# A minibinder on a Prevotellaceae response regulator receiver domain protein

The starting design was a 75-residue minibinder that laid a loop and two helices against its target, a response regulator receiver domain protein from Prevotellaceae.

Target sequence: MKRNGGKLLFYTNTVDFRLVQIRDICVFLYDHEARVWTVIAAGCDRPLRLKRNVTKETLLKIDDSFVQVSQKHIININYLLEVRDNVCRFYPPFDKIDNVTVGRFFRRKLISRYNSL

Starting binder: QVLYYDPESGWSPSSDGGPGAFSAAAYAYYRQLQRRNNRSQRRYRRRLRARRARGEPLTEDERQSLEEDAEELQQ

Here is the predicted structure of the unmutated complex.
């Protein structure tokens, strides 16, 4: 089976879809009222809303770089520049993304992915 | 120096296999989304507190959501 170059297919309605490179994805945001994840990715003019049946478990299995940092945030750690005052700061092109906080119960898991000096 | 990540080739100083642009328009939509999600989170936590006050069991994810809220208020 051929690898699909690290692309994901996102339905934009019942029939239309958009392909997004995994490496272009910065963060998934969860809306607890709508019970839906939305993805923030380079090359997309707006956030992409996922189907309601997409779970955090499904997202975390897509790629090892996807890490949950709070109850409502899954980030691509390859864009993580620093965590300052519990807020994630990202490498360009996502350097203006803010308000992505690291929850108390997720901080240790995040840190453990790196060697500490 | 800014490094770009490609899952197949790793970090590099070049954007040849890196992400596309993240425009001002995309950022504006992100800001609107974050405001909506913050309101949604506040309403969700309020419902969880009401359930806990009634003695209803909460899942571990639900309990953690409330504990994160308490920690944020103390910071």
């Amino acid at each position: 089976m051929k690898r699909n170059g690290g692309k994901l297919l996102f339905y934009t309605n019942t029939v239309d879809f958009r392909l997004v490179q995994i490496r272009d994805i910065c963060v998934f945001l969860y809306d607890h009222e709508a019970r839906v994840w939305t993805v923030i990715a380079a090359g997309c003019d707006r956030p992409l809303r996922l189907k309601r049946n997409v779970t955090k478990e499904t997202l975390l299995k897509i790629d090892d770089s996807f890490v949950q940092v709070s109850q409502k945030h899954i980030i691509n750690i390859n864009y993580l520049l620093e965590v300052r005052d519990n807020v994630c700061r990202f490498y360009p092109p996502f350097d203006k993304i803010d308000n992505v906080t690291v929850g108390r119960f997720f901080r240790r898991k995040l840190i453990s992915r790196y060697n500490s000096l | 120096q800014v490094l770009y990540y490609d899952p197949e080739s790793g970090w590099s100083p070049s954007s040849d296999g890196g992400p596309g642009a993240f425009s001002a328009a995309a950022y504006a939509y992100y800001r609107q989304l974050q405001r909506r999600n913050n309101r949604s989170q506040r309403r969700y936590r309020r419902r969880l507190r009401a359930r806990r006050a009634r003695g209803e069991p909460l899942t571990e994810d639900e309990r953690q959501s409330l504990e994160e809220d308490a920690e944020e208020l103390q910071q």

The binder's Phe22, Tyr30 and Leu33 covered a largely nonpolar patch that included the target's Leu29, Ile40 and Ile97. Its first helix continued past the target's Asp31, His32 and Glu33, while its second lay against the target's Gln71 and Phe105. All structures and shifts in binding described here came from computation, not experiment. Changed residues always belong to the binder.

## Along the two helices

The first trial put glutamate in place of Tyr29, which rested on the target's Arg46 and Pro47, and phenylalanine in place of Arg43, which formed a salt bridge with the target's Glu33. With these changes, predicted binding stayed about the same. Both new side chains kept the old packing partners, suggesting that the salt bridge was dispensable.

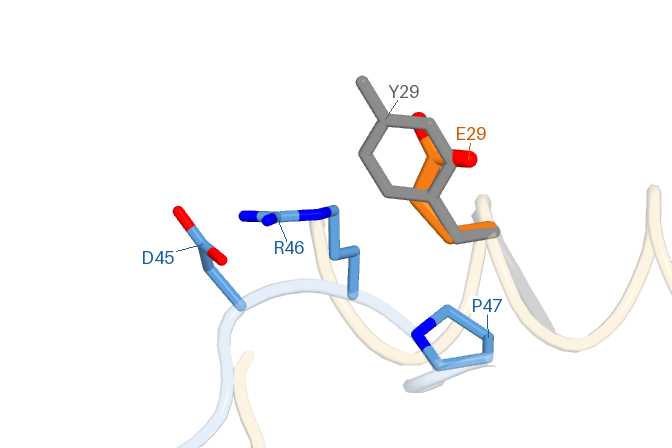
Glutamate in place of Tyr29 near the target's Asp45, Arg46 and Pro47, with the old side chain gray, the new one orange and target residues blue. Here and below, any dashes link polar atoms that lie close in one sampled model; the discussion ignores those that don't recur across predictions.

Next came arginine in place of Leu33, which packed against the target's Leu29, Thr38 and Pro47, and phenylalanine in place of Glu67, which paired with the target's Arg104 and touched Phe105. The computed outcome was a large decline, with no reliable placement of the binder. Burying a charge in the nonpolar patch was a plausible cause, though the changes were not separated.

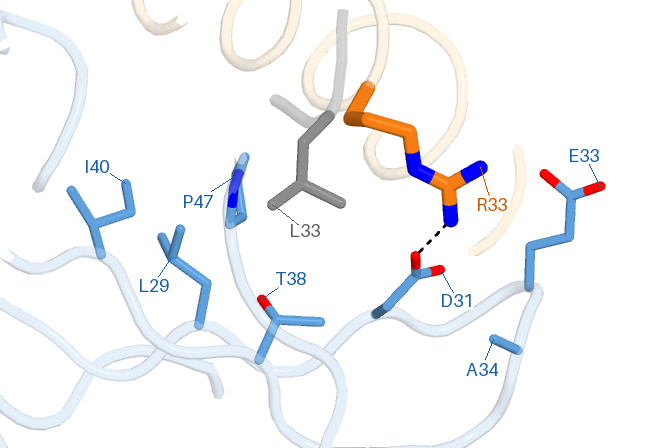
Arginine in place of Leu33, near the target's Leu29, Thr38 and Pro47.

A variant with asparagine in place of Ser65, which only grazed the target's Gln71, was predicted to bind more strongly and became the best design so far. Asn65 packed on Gln71 and hydrogen-bonded to the target's His32, although the binder's Gln64 lost its bond to Gln71. The longer polar side chain apparently reached a partner that serine could not.

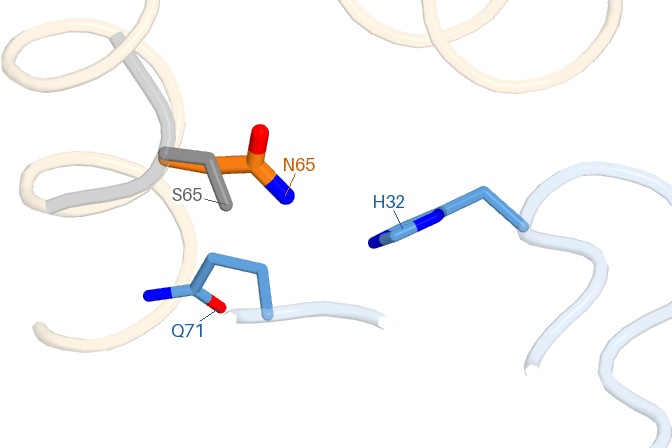
Asparagine in place of Ser65, beside the target's His32 and Gln71.

Leucine in place of Asn37, which bonded to the target's Tyr30 backbone and touched Asp31, was tried with tyrosine in place of Arg47, a salt-bridge partner of the target's Glu33. The prediction was no real difference in affinity. Tyr47 found no lasting contact, while Leu37 packed on the target's Leu29 and Asp31, perhaps offsetting the lost polar bonds.

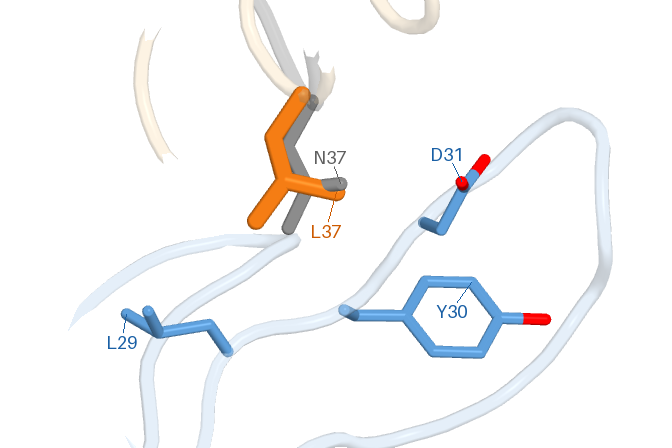
Leucine in place of Asn37, beside the target's Leu29, Tyr30 and Asp31.

## The margins and the binder's loops

When aspartate was introduced in place of Glu8, which brushed the target's Asn4, modelled binding held level. Asp8 made no persistent contact, so there was probably little at stake.

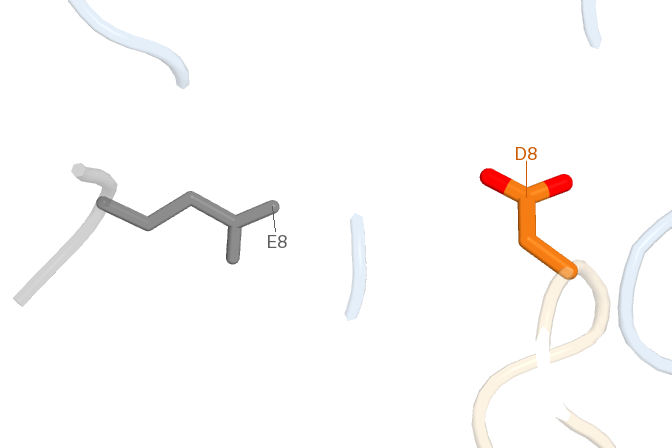
Aspartate in place of Glu8, with the old binder laid onto the new pose and no target residue near enough to draw.

The next trial put histidine in place of Arg31, which had no stable partner, and isoleucine in place of Asn38, which hydrogen-bonded to the target's Lys72. The predicted outcome was no change. His31 bonded to the target's Asp98 while Ile38 scarcely reached Lys72, possibly an even trade.

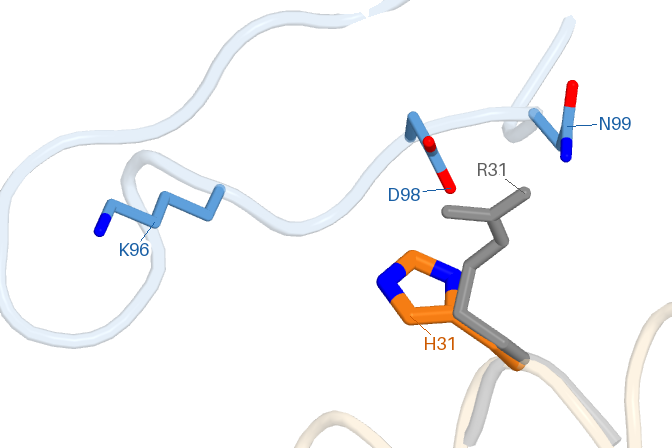
Histidine in place of Arg31, near the target's Lys96, Asp98 and Asn99.

Another variant carried leucine in place of the peripheral Glu8 and lysine in place of Ala26, which sat against the target's Asp45. It was predicted to bind far less strongly and had no dependable pose. Lysine might have complemented Asp45 in charge, but perhaps lacked room.

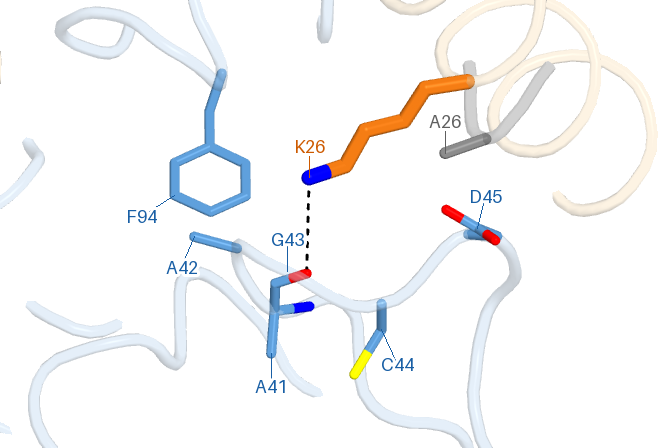
Lysine in place of Ala26, by the target's loop from Ala42 to Asp45.

Alanine in place of Gly20, which lightly touched the target's Asp24, Ala42, Gly43 and Pro93, accompanied leucine in place of Tyr44, which lay on the target's His32. The forecast was a large loss in affinity, and no convincing pose emerged. Either crowding at the loop or removal of the aromatic ring could have been responsible.

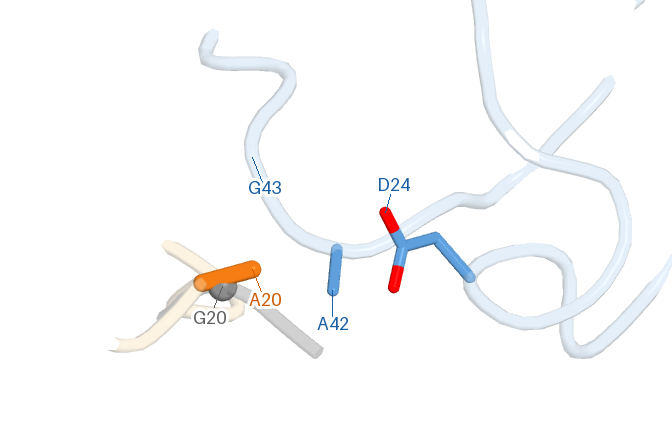
Alanine in place of Gly20, near the target's Asp24, Ala42 and Gly43.

## Around the target's Phe105 and His32

With threonine in place of Glu68, which packed on the target's Gly103 and Phe105, computed binding remained much as before. Thr68 merely skimmed the target's Gln71, implying that the old packing contributed little.

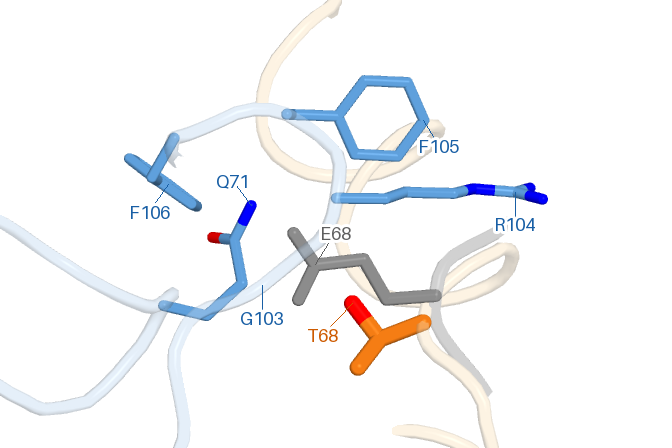
Threonine in place of Glu68, near the target's Gln71, Gly103 and Phe105.

Threonine was then put in place of Ser40, which bonded to the target's Asp31 and touched Glu33, and asparagine in place of Tyr44, the ring on the target's His32. The predicted result was a steep decline. Thr40 touched His32 and bonded to Glu33, but Asn44 lost steady contact, and the binder's Tyr30 gave up its bond to the target's Asp98 backbone. Both replacements of Tyr44 had fared badly, hinting that its ring mattered, though neither came alone.

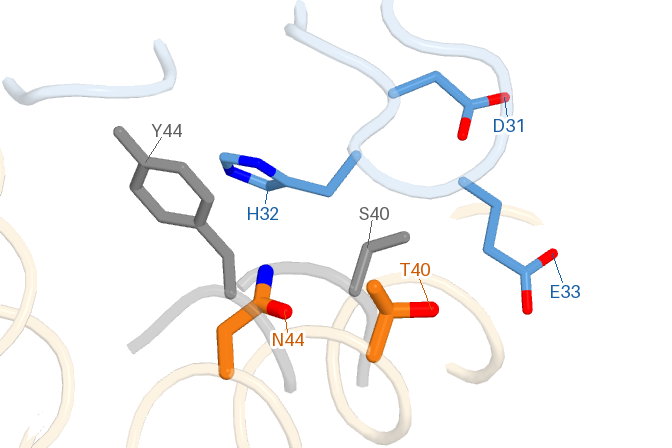
Threonine in place of Ser40 and asparagine in place of Tyr44, beside the target's Asp31, His32 and Glu33.

## The target's Asp45 and Asp31

The variant with proline in place of Ala26, the neighbor of the target's Asp45, was predicted to bind much more weakly. Pro26 still touched Asp45, but the pose shifted: the binder's Ala21 lost its backbone bond to the target's Gly43, and Phe22 left the target's Ile40. Proline, which lacks a backbone NH, probably distorted the helix and adjoining loop.

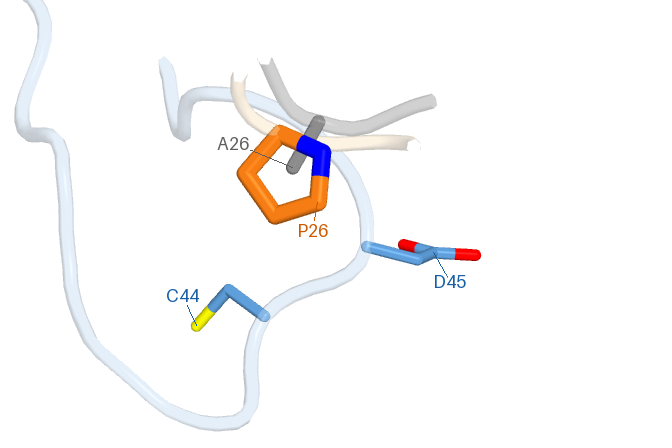
Proline in place of Ala26, beside the target's Cys44 and Asp45.

Lysine in place of Ala26, against the target's Asp45, was next combined with lysine in place of Glu8, near the target's Asn4. The expectation was a large loss in affinity, with no trustworthy pose. Lys26, common to both trials that paired these positions, was the likelier cause.

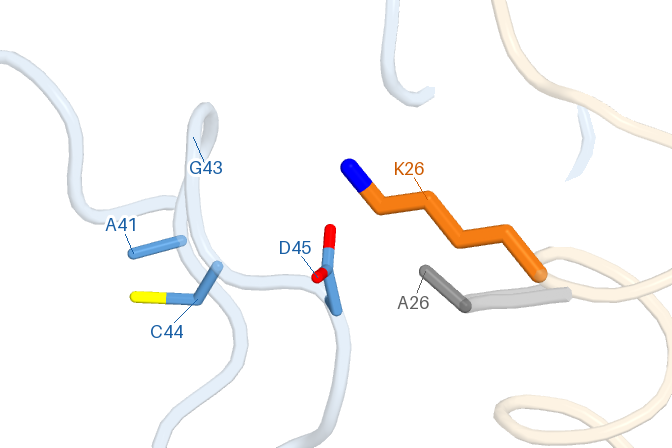
Lysine in place of Ala26, near the target's Gly43, Cys44 and Asp45.

When aspartate went in place of Asn37, which contacted the target's Tyr30 backbone and Asp31, predicted binding weakened sharply. Asp37 set a negative charge close to Asp31, and the binder's Gln34 lost contact with the target's Leu29 and His73. Since neutral leucine had been tolerated here, repulsion seemed the best explanation.

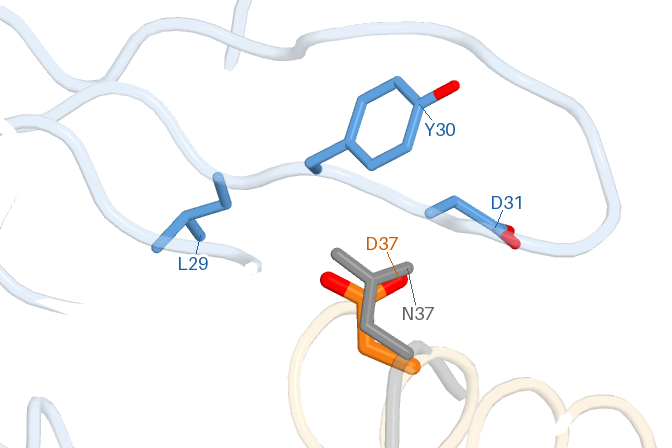
Aspartate in place of Asn37, beside the target's Leu29, Tyr30 and Asp31.

A further trial put serine in place of Ala21, whose backbone bonded to the target's Gly43, and asparagine in place of Tyr29, which bonded to the target's Arg46 and packed on it and Pro47. The computed outcome was an improvement, making this the best design so far. Ser21 kept the backbone bond, while Asn29 stayed on Pro47 and bonded to the target's Asp45 backbone. That new link may have steadied the helix, although serine's share was unknown.

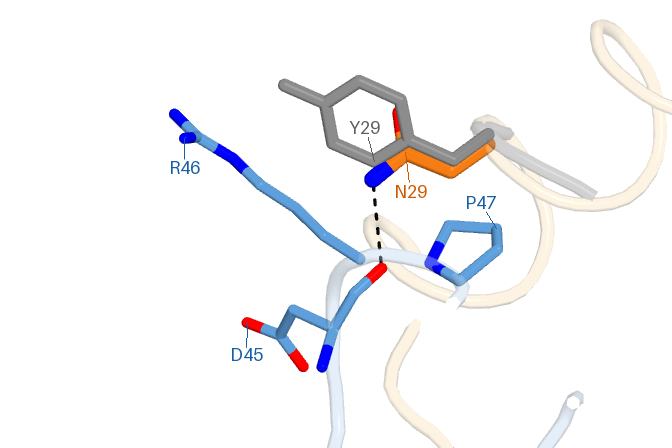
Asparagine in place of Tyr29, beside the target's Asp45, Arg46 and Pro47.

## The target's arginines and the nonpolar patch

Asparagine in place of Asp16, which grazed the target's Arg23, came with lysine in place of Glu67, which rested on the target's Phe105. This variant was predicted to bind less strongly. Asn16 had no regular partner and Lys67 kept its packing. The contacts explained little, though both changes removed negative charge near target arginines.

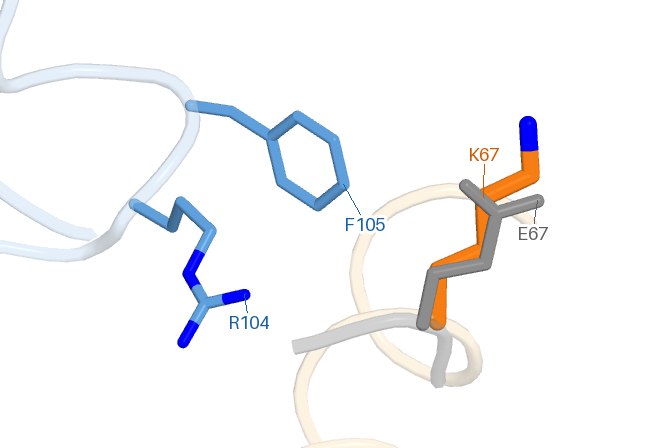
Lysine in place of Glu67, near the target's Arg104 and Phe105.

Isoleucine in place of Asp16, near the target's Arg23, was paired with arginine in place of Ala26, on the target's Asp45. The modelled verdict was a large loss in affinity. Ile16 brushed the target's Ala42 and Gly43, and Arg26 touched Asp45 and bonded to the target's Ala41 backbone. However, the binder's Ser21 lost its bond to Gly43 and Phe22 left the target's Ile40, suggesting that arginine's bulk displaced the loop.

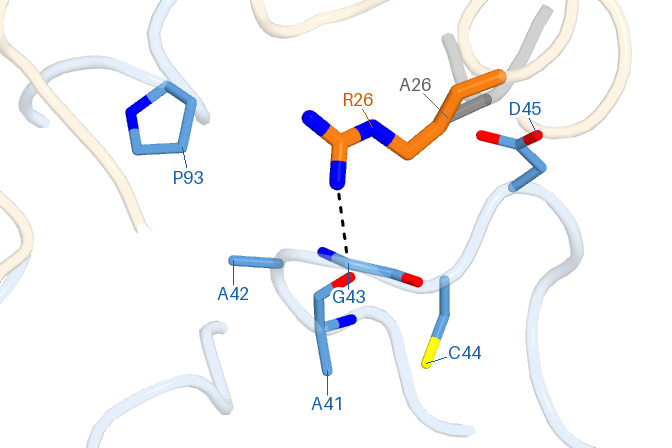
Arginine in place of Ala26, near the target's Ala41, Gly43 and Asp45.

Glycine went in place of Ser21, backbone-bonded to the target's Gly43, and proline in place of Tyr27, which packed on the target's Lys96 and Ile97 and bonded to the Lys96 backbone and Asp98. Predicted binding fell steeply, leaving no credible pose. Proline probably disrupted the helix as well as removing the ring, and glycine may have loosened the loop.

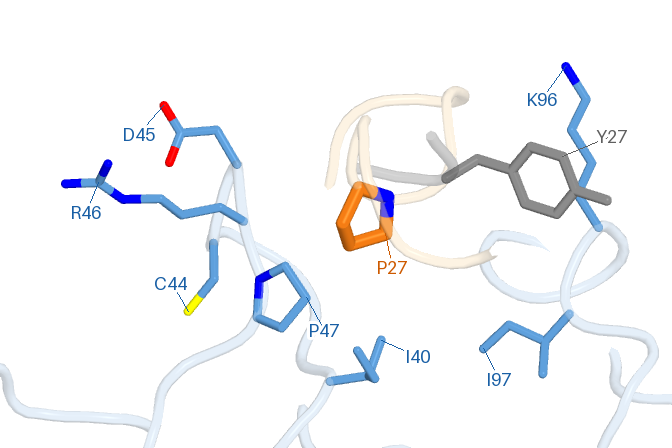
Proline in place of Tyr27, near the target's Ile40, Lys96 and Ile97.

Glycine was then tried alone in place of Ala26, against the target's Asp45. The predicted outcome was essentially no change. Gly26 hardly met Asp45, but the binder's Phe22 gained contact with the target's Ala41. Smallness, more than the methyl group's packing, seemed to be what this position required.

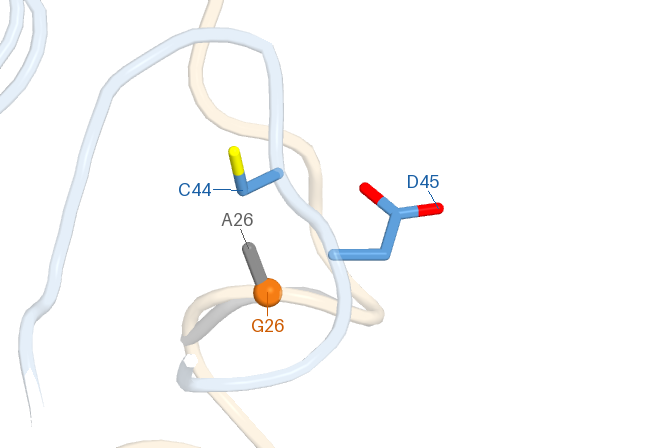
Glycine in place of Ala26, beside the target's Cys44 and Asp45.

Isoleucine in place of Ser21, backbone-bonded to the target's Gly43, was assessed with valine in place of Asn37, which contacted the target's Tyr30 backbone and Asp31. The variant was predicted to bind more strongly and became the best design so far. Ile21 preserved the backbone bond, and Val37 packed on the target's Leu29, Tyr30 and Asp31. Elsewhere, the binder's Glu68 moved from the target's Phe105 onto Ser70 and Gln71. A compact, uncharged side chain plausibly suited position 37, but neither change was tested alone.

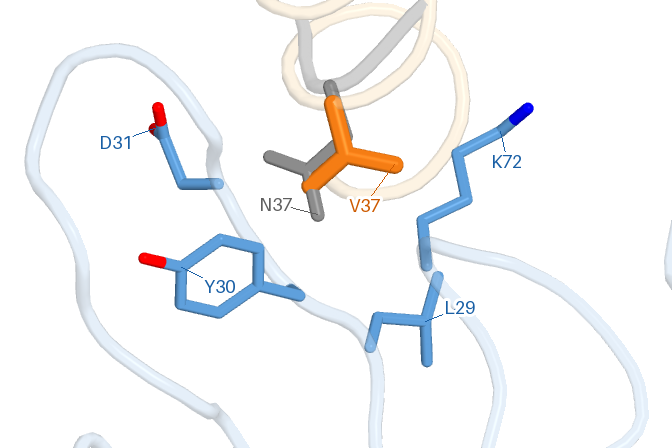
Valine in place of Asn37, near the target's Leu29, Tyr30, Asp31 and Lys72.

## The whole interface

The best design overall carried Ile21, Asn29, Val37 and Asn65. It was predicted to bind far better than the starting design, with a confidently modelled interface.

Final binder: QVLYYDPESGWSPSSDGGPGIFSAAAYANYRQLQRRVNRSQRRYRRRLRARRARGEPLTEDERQNLEEDAEELQQ

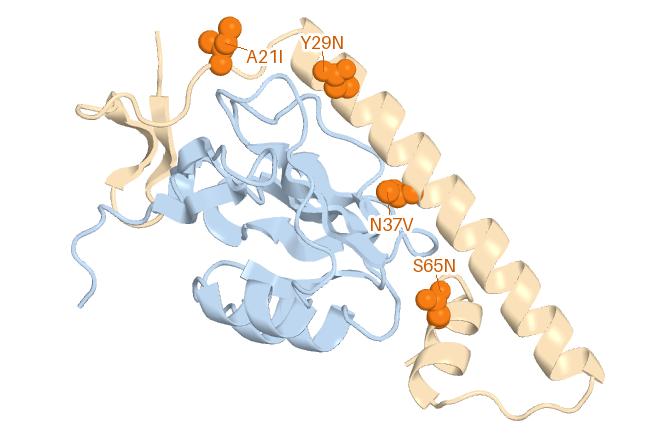
The final complex, with the target pale blue, the binder pale orange and side chains that differ from the start as orange spheres.

The predictions favored a binder that covered the target's nonpolar patch with Phe22, Tyr30 and Leu33 and kept a backbone bond from position 21 to the target's Gly43. They favored alanine or glycine at 26, an uncharged side chain such as valine at 37, and asparagines at 29 and 65 to reach the target's Asp45 backbone and His32. Paired changes argued more tentatively for keeping the binder's Gly20, Tyr27 and Tyr44. The features to avoid were bulk or proline at 26, negative charge beside the target's Asp31 and, less certainly, a buried charge at 33 or the loss of acidic residues near the target's Arg23 and Arg104.